The target is the toxin CcdB from Rhodobacterales, possibly just one domain of it. The site spans helices, strands and loops, with both hydrophobic and charged side chains.

Target sequence: MESYKCCRAQELQHLRREARFAARQFPPVLMAKYDVFPNPSGDGFILDVQTDLLSDLNTRVVVPLLPQSSAPKAATRLNPTFEIDGRSVVMVTQFLAAVPIGILKSPIWKLDEEFEKITIAVDMLMQGF

Starting binder, a nanobody: EVQLVESGGGLVQPGGSLRLSCAASGGTLGRPITGWFRQAPGKEREFVAAIRVSSGRTAYADSVKGRFTISADNSKNTAYLQMNSLKPEDTAVYYCAKPNPRDEYDWGQGTLVTVSS

Modelled complex:
Amino acid sequence: MESYKCCRAQELQHLRREARFAARQFPPVLMAKYDVFPNPSGDGFILDVQTDLLSDLNTRVVVPLLPQSSAPKAATRLNPTFEIDGRSVVMVTQFLAAVPIGILKSPIWKLDEEFEKITIAVDMLMQGF
Amino acid sequence: EVQLVESGGGLVQPGGSLRLSCAASGGTLGRPITGWFRQAPGKEREFVAAIRVSSGRTAYADSVKGRFTISADNSKNTAYLQMNSLKPEDTAVYYCAKPNPRDEYDWGQGTLVTVSS
Repeated sequence: MESYKCCRAQELQHLRREARFAARQFPPVLMAKYDVFPNPSGDGFILDVQTDLLSDLNTRVVVPLLPQSSAPKAATRLNPTFEIDGRSVVMVTQFLAAVPIGILKSPIWKLDEEFEKITIAVDMLMQGF
Repeated sequence: EVQLVESGGGLVQPGGSLRLSCAASGGTLGRPITGWFRQAPGKEREFVAAIRVSSGRTAYADSVKGRFTISADNSKNTAYLQMNSLKPEDTAVYYCAKPNPRDEYDWGQGTLVTVSS
């Protein structure tokens, strides 16, 4: 079956690419909730808000951290502001999304000391209080 | 910008040991992670070991597990790679690395480790 041979060749190329990717980056097992990653699609960062109890999934729930100039008009509890390496960013909680773990590179910051503000923001989105 | 300086490389016989150091200035090492990569001649740079300093969690490439140990001393802003039971295939330039906000790493200049009879 030619489709079987074709699929196996593509699978081998994919595995080789993933092996080189993994060899050139820190392994995902070191990631944690409240880690901050570069935004691969643009300006700012992304914040990991998923519990570490669910660390074996292939996805993480994240929220964008956008520069003030790029953020929508902030709501007080929904959109807290943080400082990351001297830069002011807004947590745009309403843009929450699940992303494949493979697009998360290496974490460059952590916001675990800000857990109360982050929790309030996620609760505002999900529960309204 | 963080500046990373590796030291401790040299020539060692197979089965020997070496301890590499990575001192950081202009920033905090291990925030949130720091580690080591290596590059043998003609090969791509590859992951060796990493540590999340706040929790002490570590990770190692399969090729070095059980032989290499990464650690950090926060008071000295320095990470260490203890390399035991060295083999000729461990010969490489070893680089300390720390992620930076531009989705790249801050790298040191490297320290050469040669394992040879």

Numbering runs sequentially along each chain and follows no antibody scheme. All structures and outcomes here are computed, not measured, and real binding may differ. Each variant is made from the baseline, the best design so far, and compared with it.

## Variant 1

Problem: Does I51Y, in CDR2, leave the target bound more firmly than the starting design does?

Solution: No, about as firmly, by prediction. Isoleucine only grazes target L30 and tyrosine finds no lasting contact, so little seems at stake. The baseline stays.

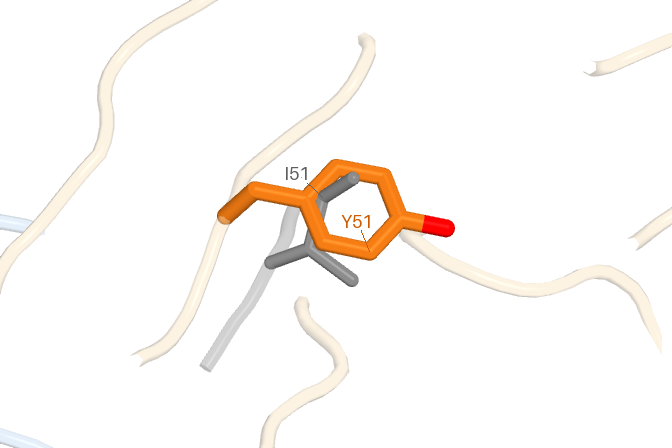
I51Y, with no target residue near enough to draw; close-ups show old side chains gray, new ones orange and target residues blue. Only one of the repeated predictions is pictured each time, with dashes for its possible hydrogen bonds; a bond that most other predictions lack is treated as absent in the text.

## Variant 2

Problem: Do R57W in CDR2 and P101S in CDR3 weaken or strengthen binding?

Solution: They greatly weaken predicted binding. In the baseline, binder R57 hydrogen-bonds to the backbone of target V29, while binder P101 skims the target. The variant cannot be placed reliably, so its contacts offer no explanation.

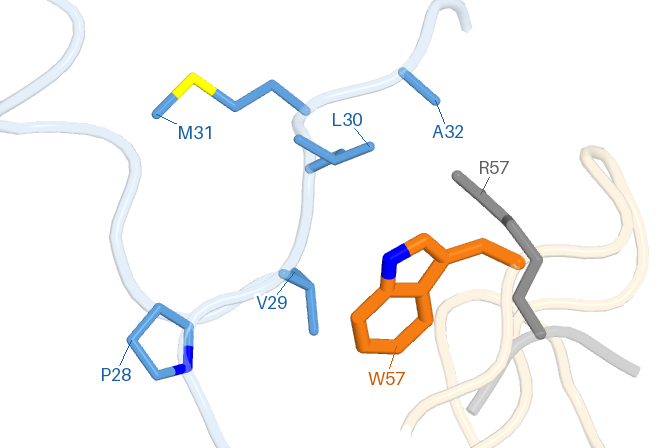
R57W beside target V29, L30 and M31.

## Variant 3

Problem: With D103L and Y105F in CDR3, would the complex be more or less stable?

Solution: About equally stable, as modelled. Leucine keeps target P38 and trades target K105 for E18. Phenylalanine, lacking the hydroxyl, loses hydrogen bonds to target S106 and the F26 backbone but adds packing against target F21 and R24, which may compensate. Neither change is kept.

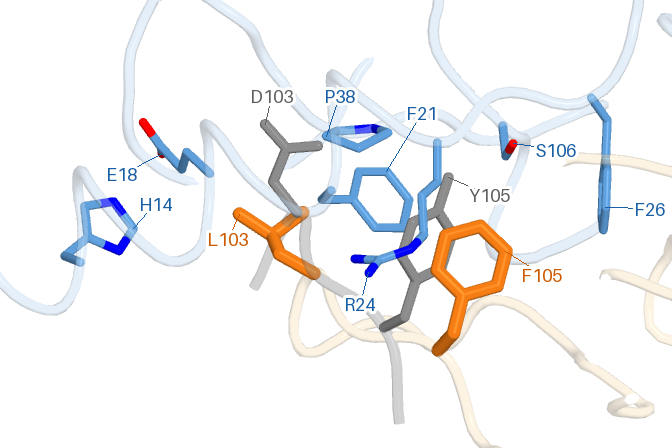
D103L and Y105F with target E18, F21, R24, F26 and P38.

## Variant 4

Problem: Is the target held more firmly after P101F in CDR3?

Solution: Yes, far more firmly in the prediction. Where proline barely reaches the target, phenylalanine rests against its F45, I84, D85, R87, I108 and W109. The ring probably buries a largely hydrophobic patch. This becomes the baseline.

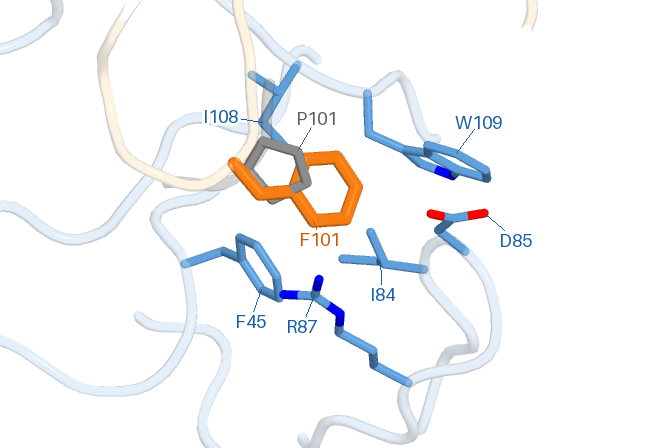
P101F among target F45, I84, I108 and W109.

## Variant 5

Problem: Does I33V, in CDR1, weaken or strengthen binding?

Solution: It weakens computed binding. Valine, one carbon smaller, meets the same target residues, F26, L30 and P107, so the contacts do not explain the drop.

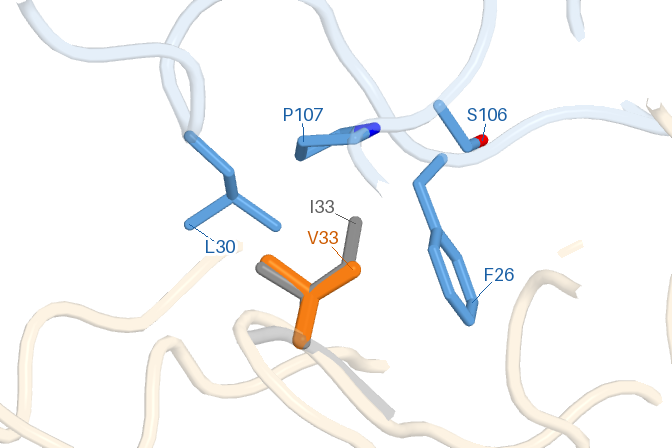
I33V with target F26, L30 and P107.

## Variant 6

Problem: Would A50S in CDR2 and Y105Q in CDR3 make the complex more or less stable?

Solution: Much less stable, the model predicts. Both positions still touch target F26, but glutamine loses tyrosine's packing on target Q25 and both its hydrogen bonds. The salt bridge from binder E44 to target R24 also disappears. Losing the ring is a plausible cause, though serine may contribute.

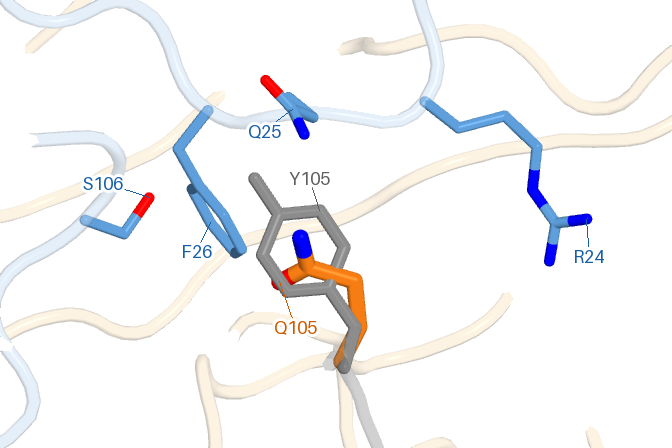
Y105Q near target Q25, F26 and S106.

## Variant 7

Problem: Do G35L in CDR1 and K98D in CDR3 give a firmer hold than the baseline's?

Solution: No, the predicted hold is far looser. Glycine grazes target F26, lysine has no steady target partner, and neither replacement finds one. Binder F37 loses target R24, Q25 and F26, suggesting that added bulk or reversed charge disturbs the neighboring surface.

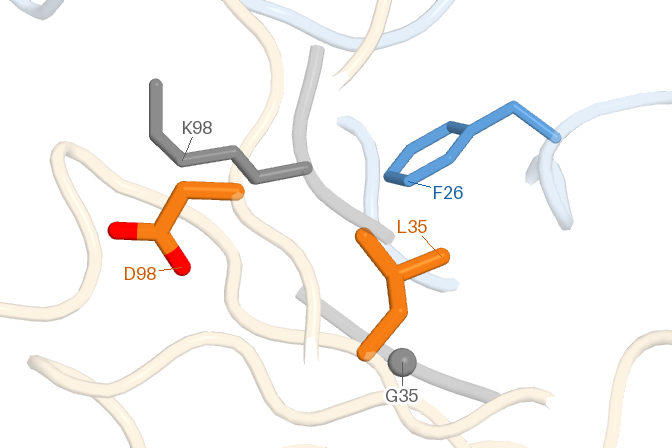
G35L and K98D with target F26.

## Variant 8

Problem: Does pairing I33V with T58D, in CDR2, weaken or strengthen binding?

Solution: Neither; predicted binding is steady. Valine loses target L30, which aspartate, like threonine, only brushes. The contacts leave unclear why the pair fares better than I33V alone. The baseline stays.

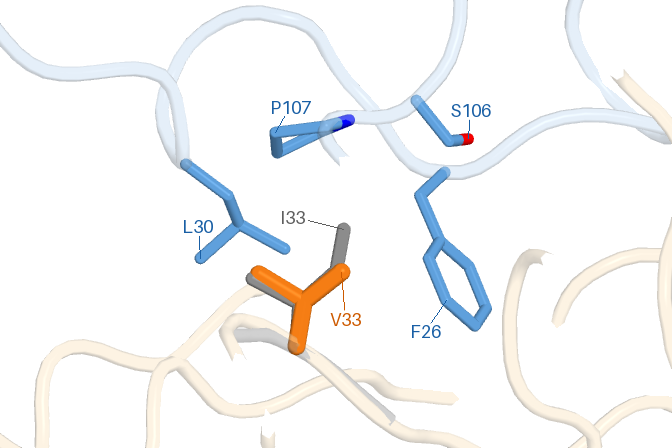
I33V beside target F26, L30 and P107.

## Variant 9

Problem: If A59I and F101Y enter CDR2 and CDR3, is the complex more or less stable?

Solution: Far less stable, as computed. Isoleucine adds target P27 and V29 to alanine's contact with L30. Tyrosine hydrogen-bonds to target D85 but loses target I84 and W109. Its hydroxyl may displace the ring, or isoleucine may crowd its neighbors; the two effects cannot be separated.

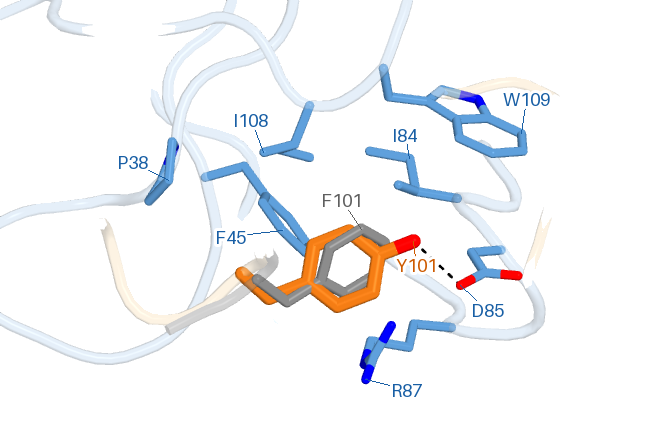
F101Y among target F45, I84, D85 and W109.

## Variant 10

Problem: Does N100L, in CDR3, leave the target more firmly bound?

Solution: No, much less firmly in the model. Neither side chain makes much target contact, but binder F101 loses target D85 and binder D103 loses target P38. Asparagine may help shape the loop.

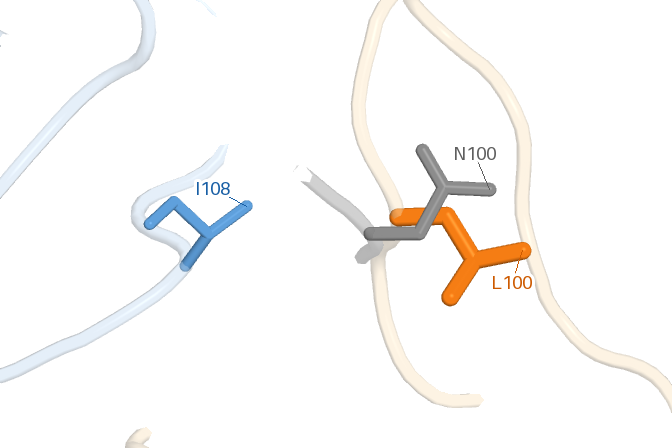
N100L near target I108.

## Variant 11

Problem: Does P32A, in CDR1, weaken or strengthen binding?

Solution: It sharply weakens expected binding. Proline lies against target P107, I108 and W109, whereas alanine reaches only P107, probably leaving hydrophobic surface uncovered.

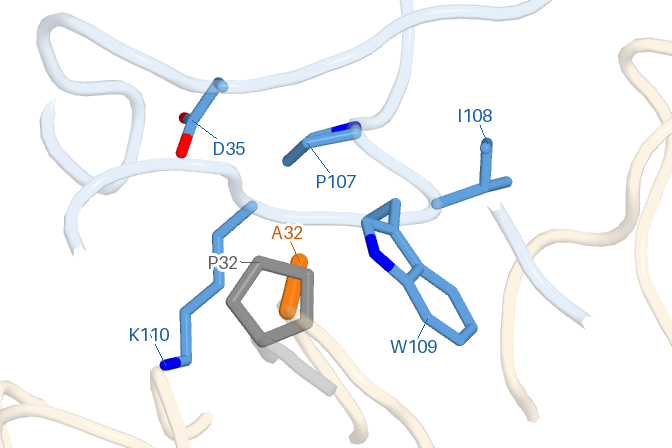
P32A with target P107, I108 and W109.

## Variant 12

Problem: Would P32V together with D103N make the complex more or less stable?

Solution: More stable, by prediction. Valine preserves proline's contacts with target P107, I108 and W109, suggesting that nonpolar bulk matters more than the ring. Asparagine keeps target P38 and replaces a salt bridge to target K105 with a backbone hydrogen bond. Neither change can be credited alone, and both join the baseline.

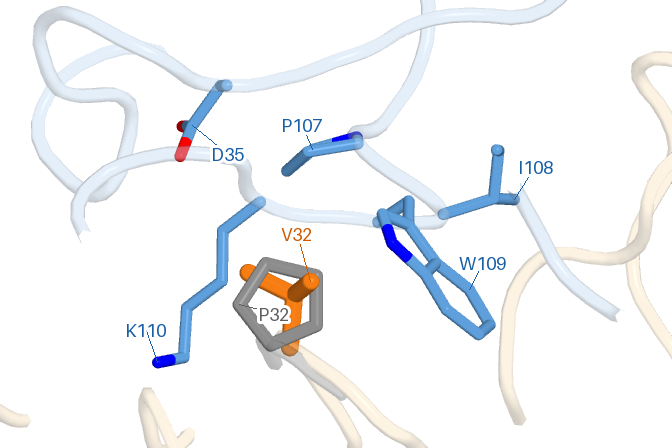
P32V with target P107, I108 and W109.

## Variant 13

Problem: On this new baseline, does I33V hold the target more firmly?

Solution: No, about as firmly, as modelled. Contacts with target F26, L30 and P107 persist. Valine's earlier cost may depend on the surrounding sequence. Isoleucine stays.

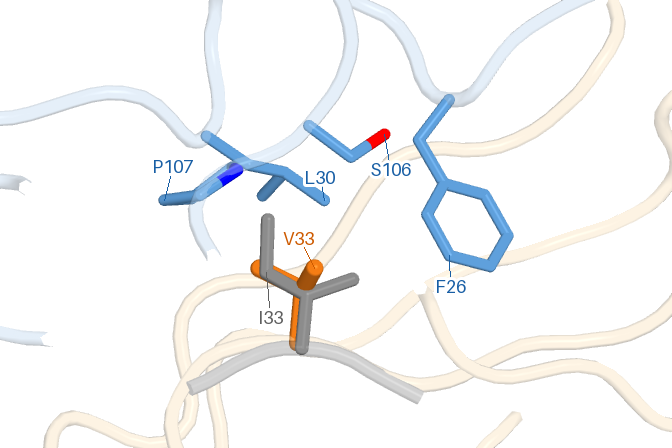
I33V near target F26, L30 and P107.

## Variant 14

Problem: Do T34I in CDR1 and Y105G in CDR3 weaken or strengthen binding?

Solution: They weaken predicted binding severely. Binder position 34 only skims target F26 either way. Glycine gives up tyrosine's hydrogen bonds and its packing against target Q25, F26 and K105, the likelier cause, though it is not tested alone.

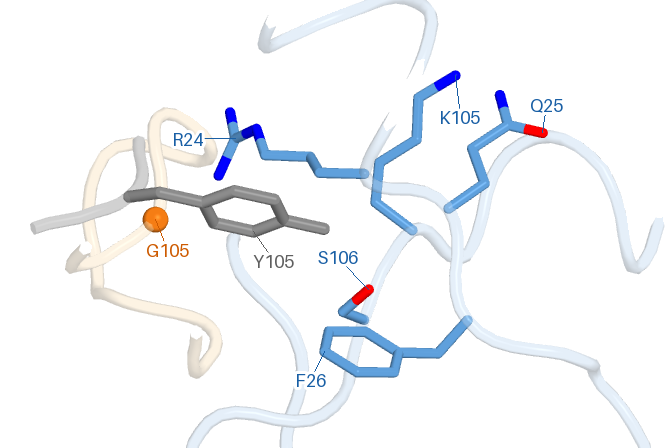
Y105G with target Q25, F26, K105 and S106.

## Variant 15

Problem: With R52A in CDR2, is the complex more or less stable?

Solution: Much less stable in the prediction. Arginine forms a salt bridge with target D35 and a hydrogen bond to the backbone of target L30. Alanine makes neither, so length and positive charge both appear useful here.

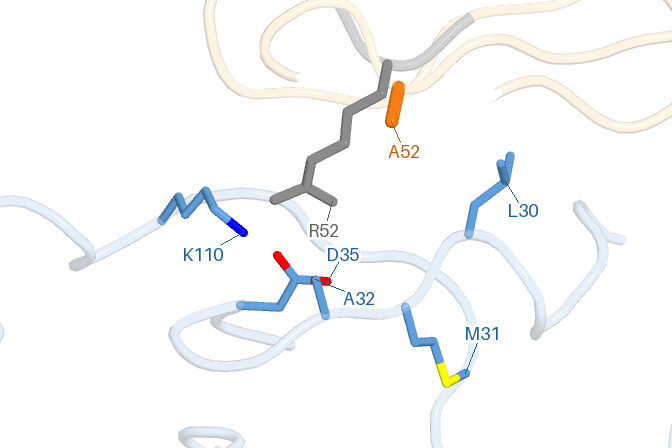
R52A near target L30 and D35.

## Variant 16

Problem: Does I33L bind the target more firmly than the baseline does?

Solution: No, computed binding is about level. Leucine, equally large and hydrophobic, also meets target F26, L30 and P107, so the branching seems unimportant. The change is not kept.

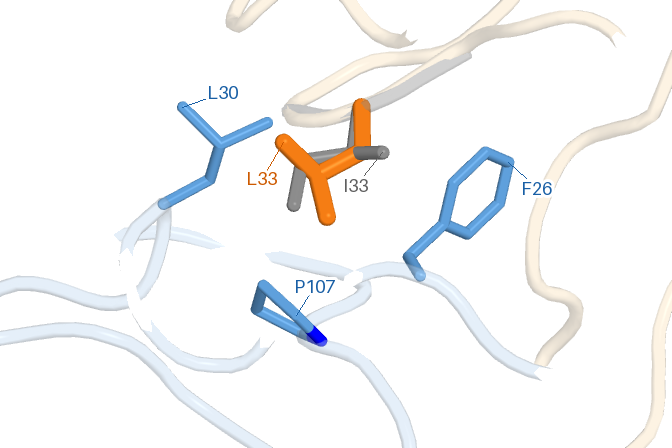
I33L with target F26, L30 and P107.

## Variant 17

Problem: Do R31S in CDR1 and A50G in CDR2 weaken or strengthen binding?

Solution: They strengthen predicted binding. Serine exchanges arginine's packing on target W109 for a hydrogen bond to the backbone of target I108. Glycine mostly gives up alanine's contact with target F26, which binder A97 now touches. The new bond or the extra room could be responsible. Both changes are kept.

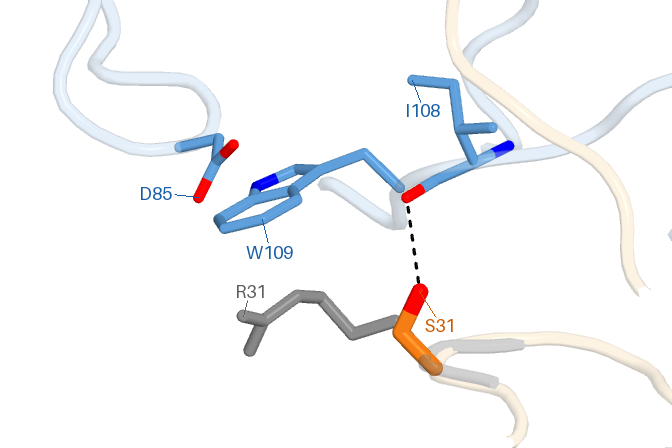
R31S with target D85, I108 and W109.

## What the target wants

The best design is variant 17, carrying R31S, P32V, A50G, P101F and D103N. It is predicted to bind far better than the start, with a confidently modelled interface.

Final sequence: EVQLVESGGGLVQPGGSLRLSCAASGGTLGSVITGWFRQAPGKEREFVAGIRVSSGRTAYADSVKGRFTISADNSKNTAYLQMNSLKPEDTAVYYCAKPNFRNEYDWGQGTLVTVSS

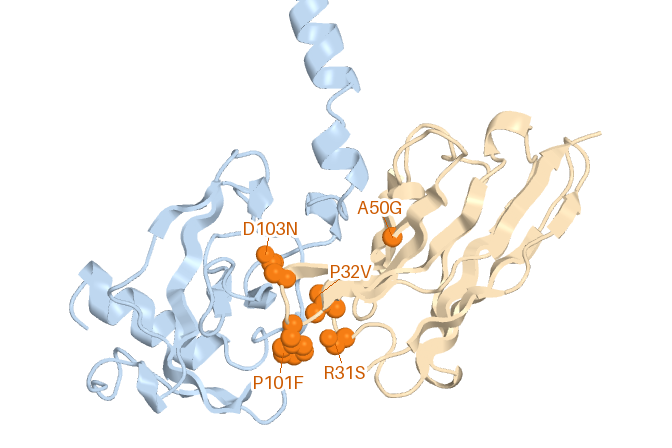
The final complex, with the target pale blue, the binder pale orange and side chains that differ from the start as orange spheres.

The predictions favor phenylalanine at binder position 101, against target F45 and I108, the only gain traced to a single change. They also favor a medium nonpolar side chain at binder 32 over target P107 to W109, isoleucine or leucine at binder 33, and arginine at binder 52 opposite target D35. An aromatic ring at binder 105 appears to suit target F26, which framework residues F37 and F47 also cover. Binder S31 with G50, and V32 with N103, are supported only as pairs.

The predictions disfavor alanine at binder 32 or 52 and leucine at 100. Paired changes suggest, less certainly, avoiding the loss of the ring at binder 105, a hydroxyl at 101, and added bulk at 35 with reversed charge at 98. Even residues that hardly meet the target may hold its contacting partners in place.